Engineer: How does an antibody grip a helical surface where greasy side chains lie among charged ones, beside a loop that offers backbone for hydrogen bonding? That is the problem at this site on a DUF2493 domain-containing protein from Nocardiopsaceae.

The target sequence is: MRIIVTGGRHYTDREVVAWELLAIAVQFGPGEHITLVHGDASGADRLAASVAARAGWTTEAHPARWKTEGRAAGPFRNQRMADAGADLCIAFPGGQGTADMVRRAKTAGIPVRLVA

The starting antibody Fv is: VH: QVQLVQSGAEVKKPGASVKVSCKASGYTSTFYSMNWVRQAPRQGLEWMGMILFRKDYSRYAQKFKDRVTMTRDTSTSTVYMELSSLRSEDTAVYYCARVDLDFSLPFDLKYWGQGTLVTVSS VL: DIVMTQTPLSLSVTPGQPASISCRSSESLVDSNGNNYLYWYLHKPGQPPQLLIYLASNRASGVPDRFSGSGSGTDFTLKISRVEAEDVGVYYCMQSVDSSYTFGGGTKVEIK

The two are predicted to dock like this:
């Protein structure tokens, strides 16, 4: 099972991130193999990667290529994440980069869960 | 620290329903599942189902899925289990048991209520 | 559904002697990281069940070190190195690997 996480670079609510991710384990069983797919940014991505690592999930990082792709690096990274496919996208509060990831996930047919 | 306090014993007739409450106190997190486990006389422990406290999600054991409903009241930190169409074999002690959803706890039924005896007799 | 089978159904133990309880599951309880979602509970008369062992081998807080759990996959064992009067009750194994919490049939431990 592959889960994309996105959210703000300044998002800090670790308890909510843990809740949203570990509730998936309750729904499908903690024996279900989960790969957490994230953009390797600060904030929500870092918190989610930390939760996933402690839960024993596989993590898959997609860092933006700022040096070679400039201002398009974020959107290109988000498109690479959507193209790799996922079963669910969980979006924590964030800005334009989060909105871009959500839009690309929806266009790719990936169900999106917005966290308030 | 954490306490789970259940409603008192009940006596019911066959065909009636019972609703047992479980109130959590002494805990700072609301990120948990509440599980219901029963024990009939001279029987083992039997898991009935669970509800997530902060999501609209419940899962019921196949045996009970047509007769059990679990609900929550977030304002009072209380979970309810309702069992309908009661039969004499539903006579049991009903326990609530809490699983905390953080990675320091490994999906164990760690905190238990005191139990609620439900007697079904004609 | 995962079936949990405990043996023996009952034990009568001389105080100070060891006891051993076996639990077998119909399916593997291990995840890809090697965690075994197997738990042991003690249910004493007049009390709610008490967690003894989590994830096959870890003692819960406050549980004496005479209790130990072992095993992996489908075969698990609870050992009590020296049974004391306070250890009387019914022991249950439980699994959580599939988001359903399934108990074994129980093993009654009594003092001879």

Analyst: Every structure and binding outcome here is computed, and none is measured. H: and L: mark the binder's heavy and light chains, and residues without a prefix are the target's. Numbering is sequential along each chain, with no antibody scheme.

Engineer: Is the variant with H:p.Leu101Ser and L:p.Asn33Ser a stronger or weaker binder than the start?

Analyst: Far weaker, by prediction. In the start, H:Leu101 in CDR-H3 rests on Trp19 and Val26 of a target helix, and L:Asn33 in CDR-L1 hydrogen-bonds to the Gly56 backbone. The variant cannot be placed reliably. Serine may be too short for either job, but the pairing hides each edit's share.

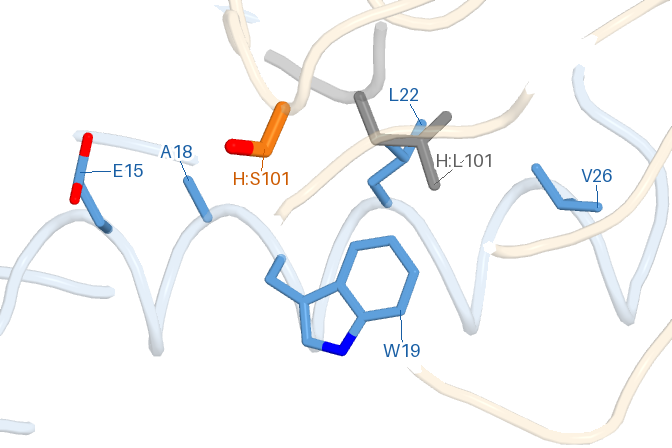
H:p.Leu101Ser near Trp19, Leu22 and Val26, with the old side chain gray, the new one orange and target residues blue. These views use one predicted model apiece and draw its polar contacts as dashes; the discussion ignores those that don't recur across predictions.

Engineer: Does H:p.Tyr57Phe outperform the start?

Analyst: Yes, it is predicted to, and it becomes the best design so far. Either ring at this CDR-H2 position lies against Gln27. The hydroxyl may cost some desolvation without earning a hydrogen bond, though the contacts show no difference.

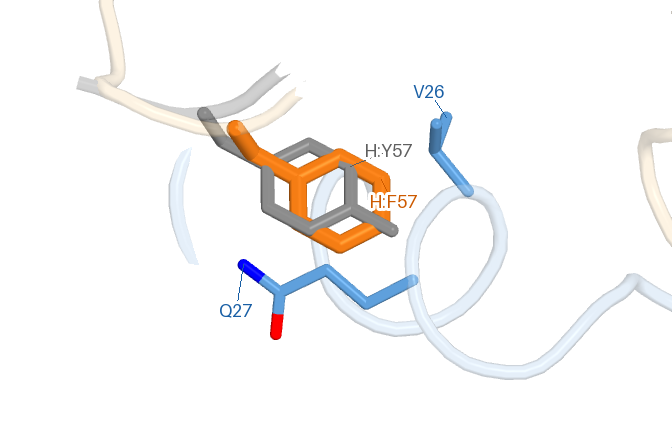
H:p.Tyr57Phe beside Val26 and Gln27.

Engineer: Assume H:p.Leu101Lys and L:p.Ser99Thr are added. Does binding drop?

Analyst: Yes, it is predicted to drop steeply. No dependable pose remains. Lysine brings charge to the nonpolar Trp19 and Val26 patch, while threonine adds a methyl where L:Ser99, in CDR-L3, hydrogen-bonds to the Val26 backbone. Either could be responsible.

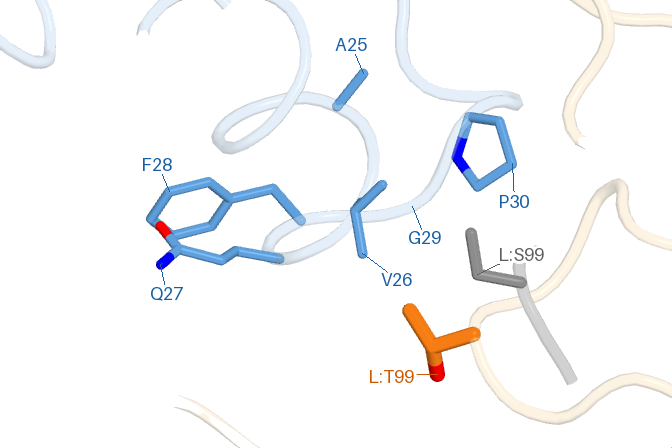
L:p.Ser99Thr with the target stretch from Ala25 to Pro30.

Engineer: Does L:p.Val97Phe reduce affinity?

Analyst: No, predicted affinity increases, and the edit is kept. This CDR-L3 residue retains its backbone-to-backbone hydrogen bond with Gly31 and now packs against that residue too. Glycine leaves the loop's backbone exposed, which plausibly suits a flat ring. Elsewhere, H:Leu52 gains contact with Ala23, and L:Asn33 stops packing against Gly56.

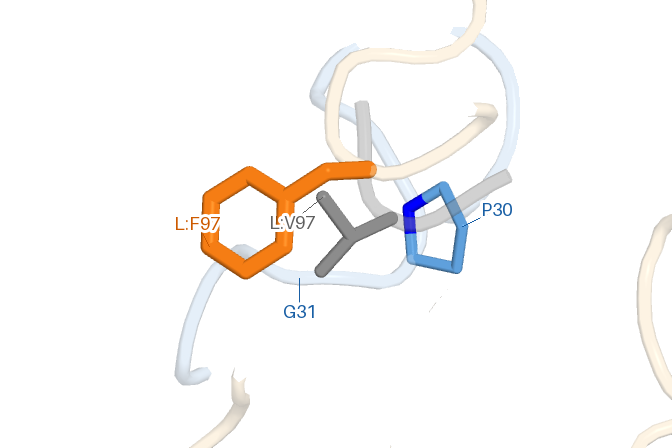
L:p.Val97Phe beside Pro30 and Gly31.

Engineer: Is the variant with H:p.Met50Tyr and L:p.Asp98Tyr a better binder than the best design so far?

Analyst: No, it is modelled as much poorer. In CDR-H2, H:Tyr50 presses on Val26, which methionine only grazes, while either residue at L:98 just brushes Gly29. L:Phe97 picks up Pro30, but L:Ser32 loses its hydrogen bond to His33. The added bulk may disturb the fit, though neither edit can be singled out.

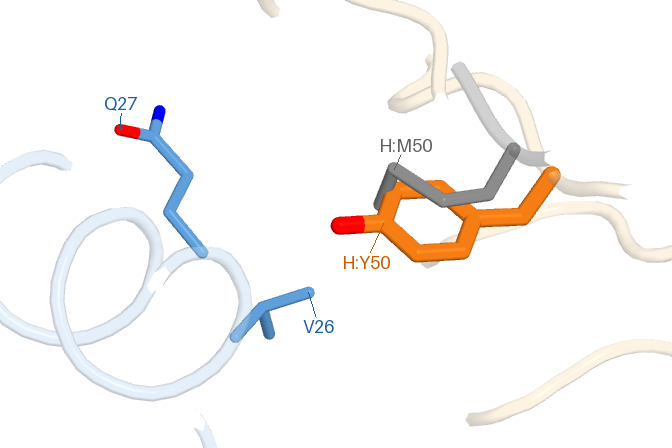
H:p.Met50Tyr beside Val26 and Gln27.

Engineer: What affinity change is expected from H:p.Tyr32Leu with L:p.Ser99Glu?

Analyst: None to speak of is predicted, so neither is kept. In CDR-H1, H:Leu32 meets Trp19, Leu22 and Ala23, where tyrosine hardly reaches Trp19, but L:Glu99 gives up the Val26 backbone bond. The pose shifts: H:Ser29 bonds to Glu15, H:Phe31 trades packing on Glu15 and Trp19 for a backbone hydrogen bond to Trp19, and H:Leu52 leaves Trp19 for Gln27. Gains and losses apparently cancel.

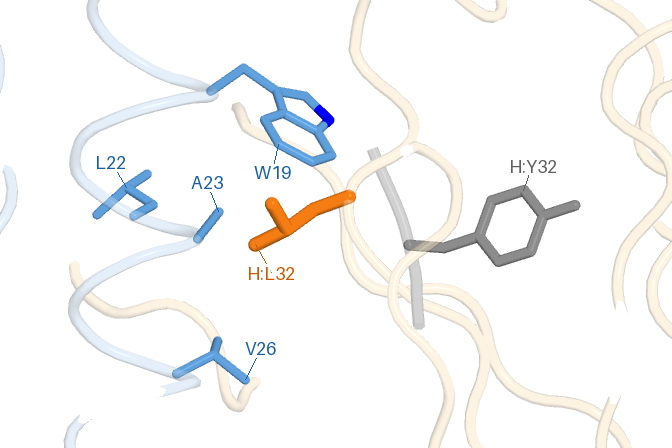
H:p.Tyr32Leu with Trp19, Leu22, Ala23 and Val26.

Engineer: Is binding stronger or weaker with H:p.Phe31His and H:p.Arg59Gln?

Analyst: Neither, it is predicted to be about on par with the best design so far, which stands. Histidine preserves packing against Glu15 and Trp19 and adds a hydrogen bond to Glu15. In CDR-H2, glutamine loses arginine's bonds to the Val26 and Gln27 backbone, while L:Ser99 gains contact with Phe28. This may be an even trade.

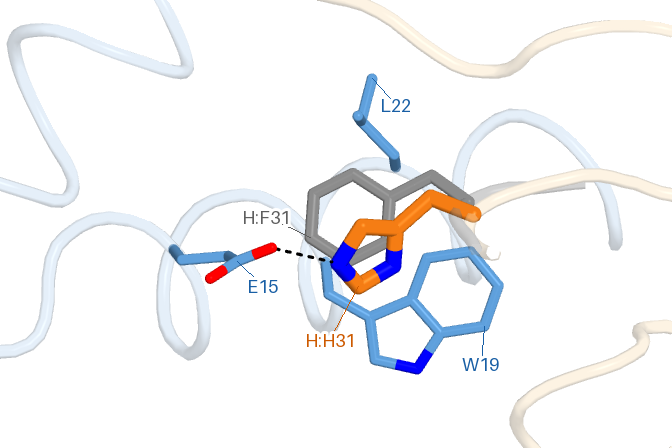
H:p.Phe31His with Glu15, Trp19 and Leu22.

Engineer: Does H:p.Leu52Trp outperform the best design so far?

Analyst: No, it is predicted to underperform badly. H:Leu52 in CDR-H2 nestles against Trp19, Ala23 and Val26, along one face of the helix. With tryptophan, no convincing complex emerges, probably because the indole is too large for that space.

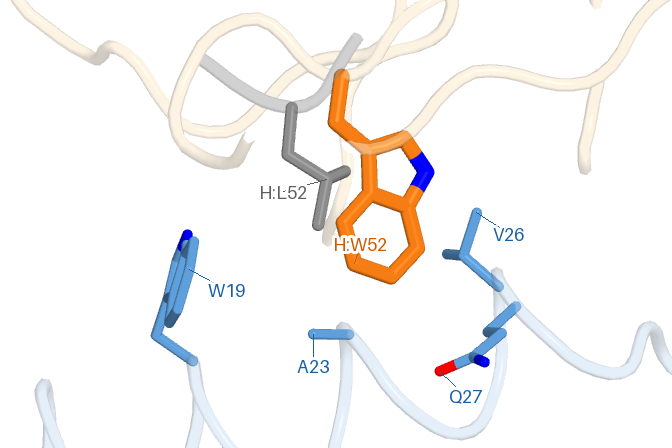
H:p.Leu52Trp with Trp19, Ala23, Val26 and Gln27.

Engineer: Suppose H:p.Phe107Leu is introduced. Does binding drop?

Analyst: Yes, it is predicted to drop. Both side chains reach Pro30 from CDR-H3, but aromatic rings stack well on proline, and leucine may be a poorer partner. H:Leu52 also loses Trp19, although L:Phe97 gains Pro30.

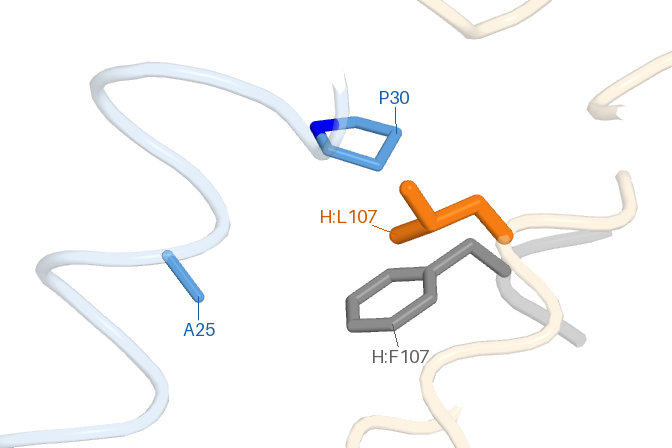
H:p.Phe107Leu beside Ala25 and Pro30.

Engineer: Does L:p.Phe97Leu reduce affinity?

Analyst: Yes, computed affinity decreases. Leucine keeps both the hydrogen bond and the packing with Gly31, and even adds Pro30, so the contacts do not explain the loss. Since phenylalanine beats both valine and leucine, its flat face may be what matters.

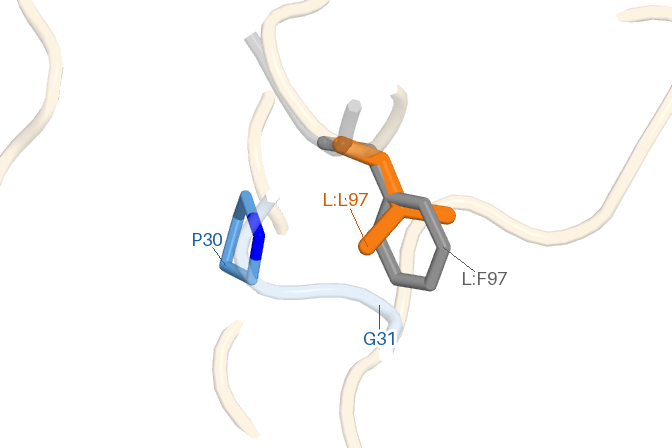
L:p.Phe97Leu beside Pro30 and Gly31.

Engineer: Does H:p.Arg59Leu make a better binder?

Analyst: No, the two are modelled as on par, and arginine stays. Leucine cannot hydrogen-bond to the Val26 and Gln27 backbone and only skims Gln27, while L:Ser99 gains Phe28. Arginine's bonds seem to bring little net benefit.

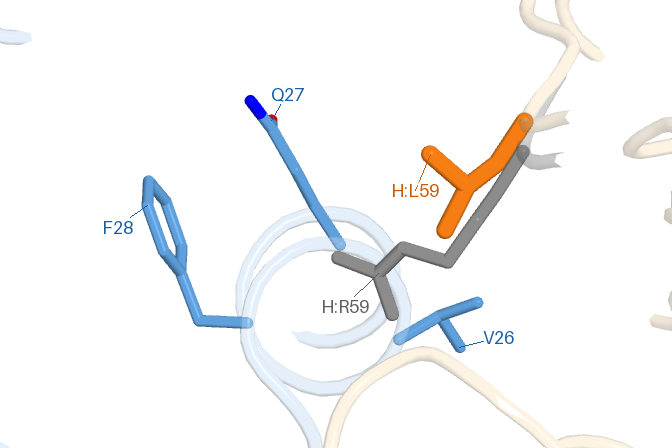
H:p.Arg59Leu with Val26, Gln27 and Phe28.

Engineer: What is the expected affinity change for H:p.Leu101Ser alone?

Analyst: A large predicted decrease. Replacing the leucine that covers Trp19 and Val26 again leaves no trustworthy pose, this time with L:Asn33 intact. Together with the lysine variant, that suggests this position needs nonpolar bulk.

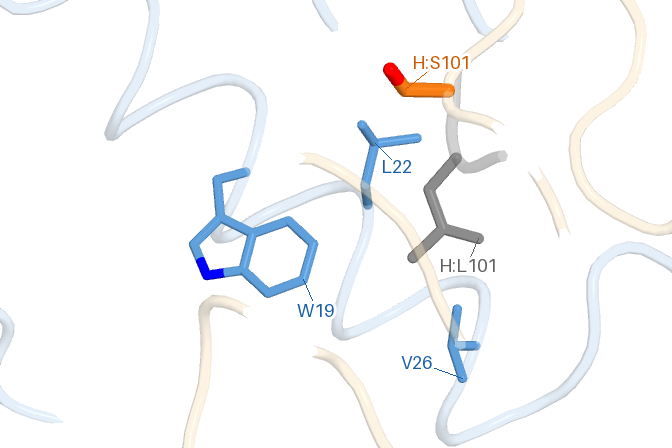
H:p.Leu101Ser laid onto the earlier design's pose, with Trp19, Leu22 and Val26.

Engineer: Is the H:p.Arg54Gly variant stronger or weaker?

Analyst: Neither, its predicted binding is about level, and it is set aside. H:Arg54 in CDR-H2 leans on Trp19, which glycine scarcely reaches, so that contact appears to be worth little.

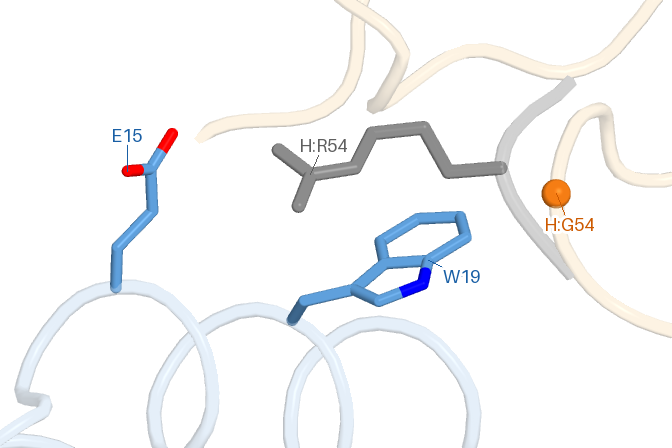
H:p.Arg54Gly beside Glu15 and Trp19.

Engineer: Does H:p.Pro106Asn outperform the best design so far?

Analyst: Yes, in the prediction it does, and it is carried forward. Neither residue holds a steady contact with the target, but neighbouring H:Leu105 now settles against Pro30. Removing proline's backbone constraint may let CDR-H3 fit more closely.

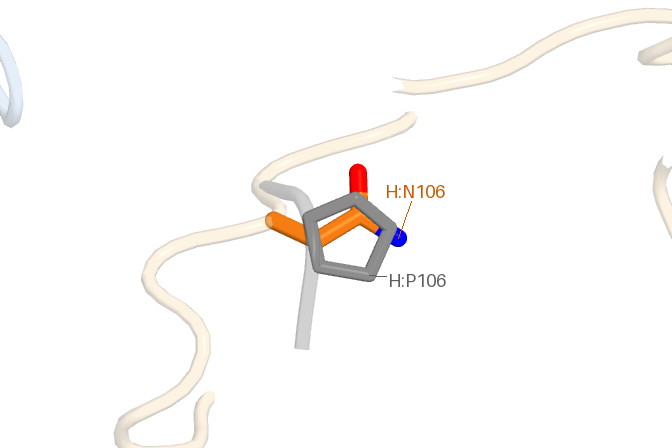
H:p.Pro106Asn, with no target residue near enough to draw.

Engineer: Assume H:p.Arg59Ile is introduced. Does binding drop?

Analyst: No, it is predicted to stay about level, so arginine remains. Isoleucine replaces a hydrogen bond to the Gln27 backbone with packing against that residue, and H:Leu52 loses Val26. The position again looks tolerant.

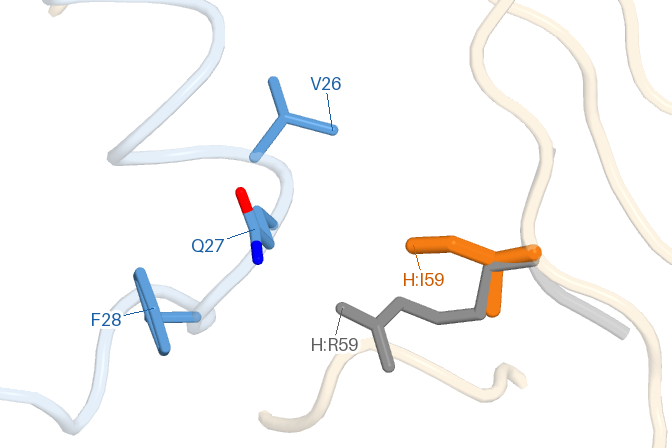
H:p.Arg59Ile with Val26, Gln27 and Phe28.

Engineer: Do H:p.Arg54Tyr and H:p.Phe103Tyr together reduce affinity?

Analyst: No, predicted affinity increases, and both are kept. H:Tyr54 still covers Trp19 and adds packing and a hydrogen bond with Glu20. In CDR-H3, H:Tyr103 holds Leu22, Val51 and the target's Arg54 but releases Ala18 and Ala55. H:Phe31 also loses Glu15, H:Leu52 loses Val26, and H:Leu101 loses Trp19. The Glu20 bond is a plausible source of the gain, but neither edit is tested alone.

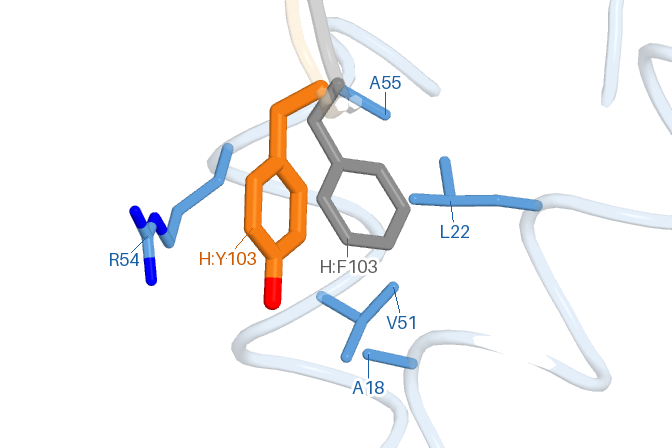
H:p.Phe103Tyr with the target's Ala18, Leu22, Val51, Arg54 and Ala55.

Engineer: Is the H:p.Leu105Asn version a better binder?

Analyst: No, it is predicted to be poorer. Leucine sits against Pro30, whereas asparagine only brushes Ala25, Pro30, Ala55 and Trp57, a largely nonpolar patch that probably suits an amide less well. L:Asp31 and L:Tyr37 lose their packing on Gly31, and L:Tyr37 loses its bond to the Pro30 backbone. New contacts from H:Phe31 to Ala23 and H:Tyr103 to Ala55 apparently fail to compensate.

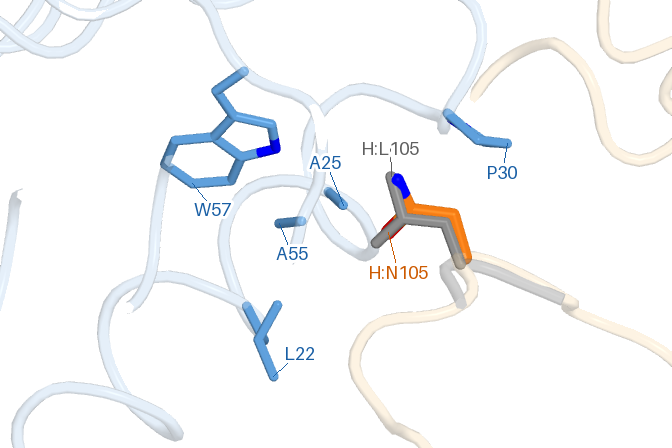
H:p.Leu105Asn with Ala25, Pro30, Ala55 and Trp57.

Engineer: Which design is best overall?

Analyst: The one carrying H:p.Arg54Tyr, H:p.Tyr57Phe, H:p.Phe103Tyr, H:p.Pro106Asn and L:p.Val97Phe. It is predicted to bind far better than the start, with a confidently modelled interface.

Its sequence is: VH: QVQLVQSGAEVKKPGASVKVSCKASGYTSTFYSMNWVRQAPRQGLEWMGMILFYKDFSRYAQKFKDRVTMTRDTSTSTVYMELSSLRSEDTAVYYCARVDLDYSLNFDLKYWGQGTLVTVSS VL: DIVMTQTPLSLSVTPGQPASISCRSSESLVDSNGNNYLYWYLHKPGQPPQLLIYLASNRASGVPDRFSGSGSGTDFTLKISRVEAEDVGVYYCMQSFDSSYTFGGGTKVEIK

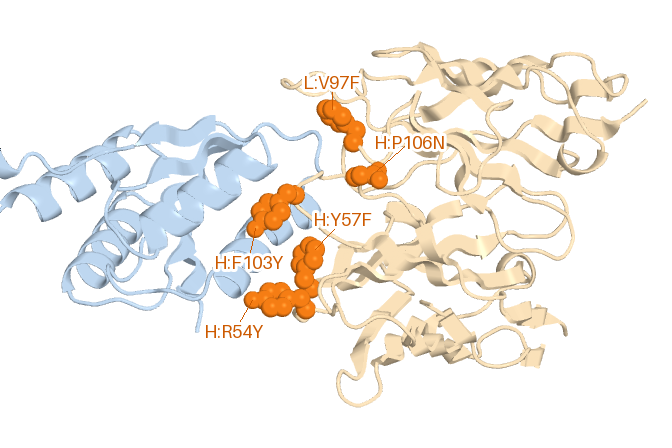
The final complex, with the target pale blue, the binder pale orange and side chains that differ from the start as orange spheres.

Engineer: What does this target want from a binder?

Analyst: The predictions favor nonpolar cover for the helix and the loop after it: leucine at H:101 on Val26, leucine at H:105 and phenylalanine at H:107 on Pro30, and phenylalanines at L:97 on Gly31 and H:57 on Gln27. They favor tyrosines at H:54 and H:103 as a pair, reaching Trp19 and Glu20 on one side and Leu22 and Val51 on the other, and asparagine over proline at H:106.

Around that core, the model has a salt bridge from H:Lys55 to Glu20, and light-chain hydrogen bonds to His33 and the backbone of Val26, Pro30, Gly31 and Gly56. H:59 accepts several side chains. The predictions argue against small polar or charged residues at H:101, tryptophan at H:52, asparagine at H:105, paired tyrosines at H:50 and L:98, and leucine in place of the rings at H:107 and L:97.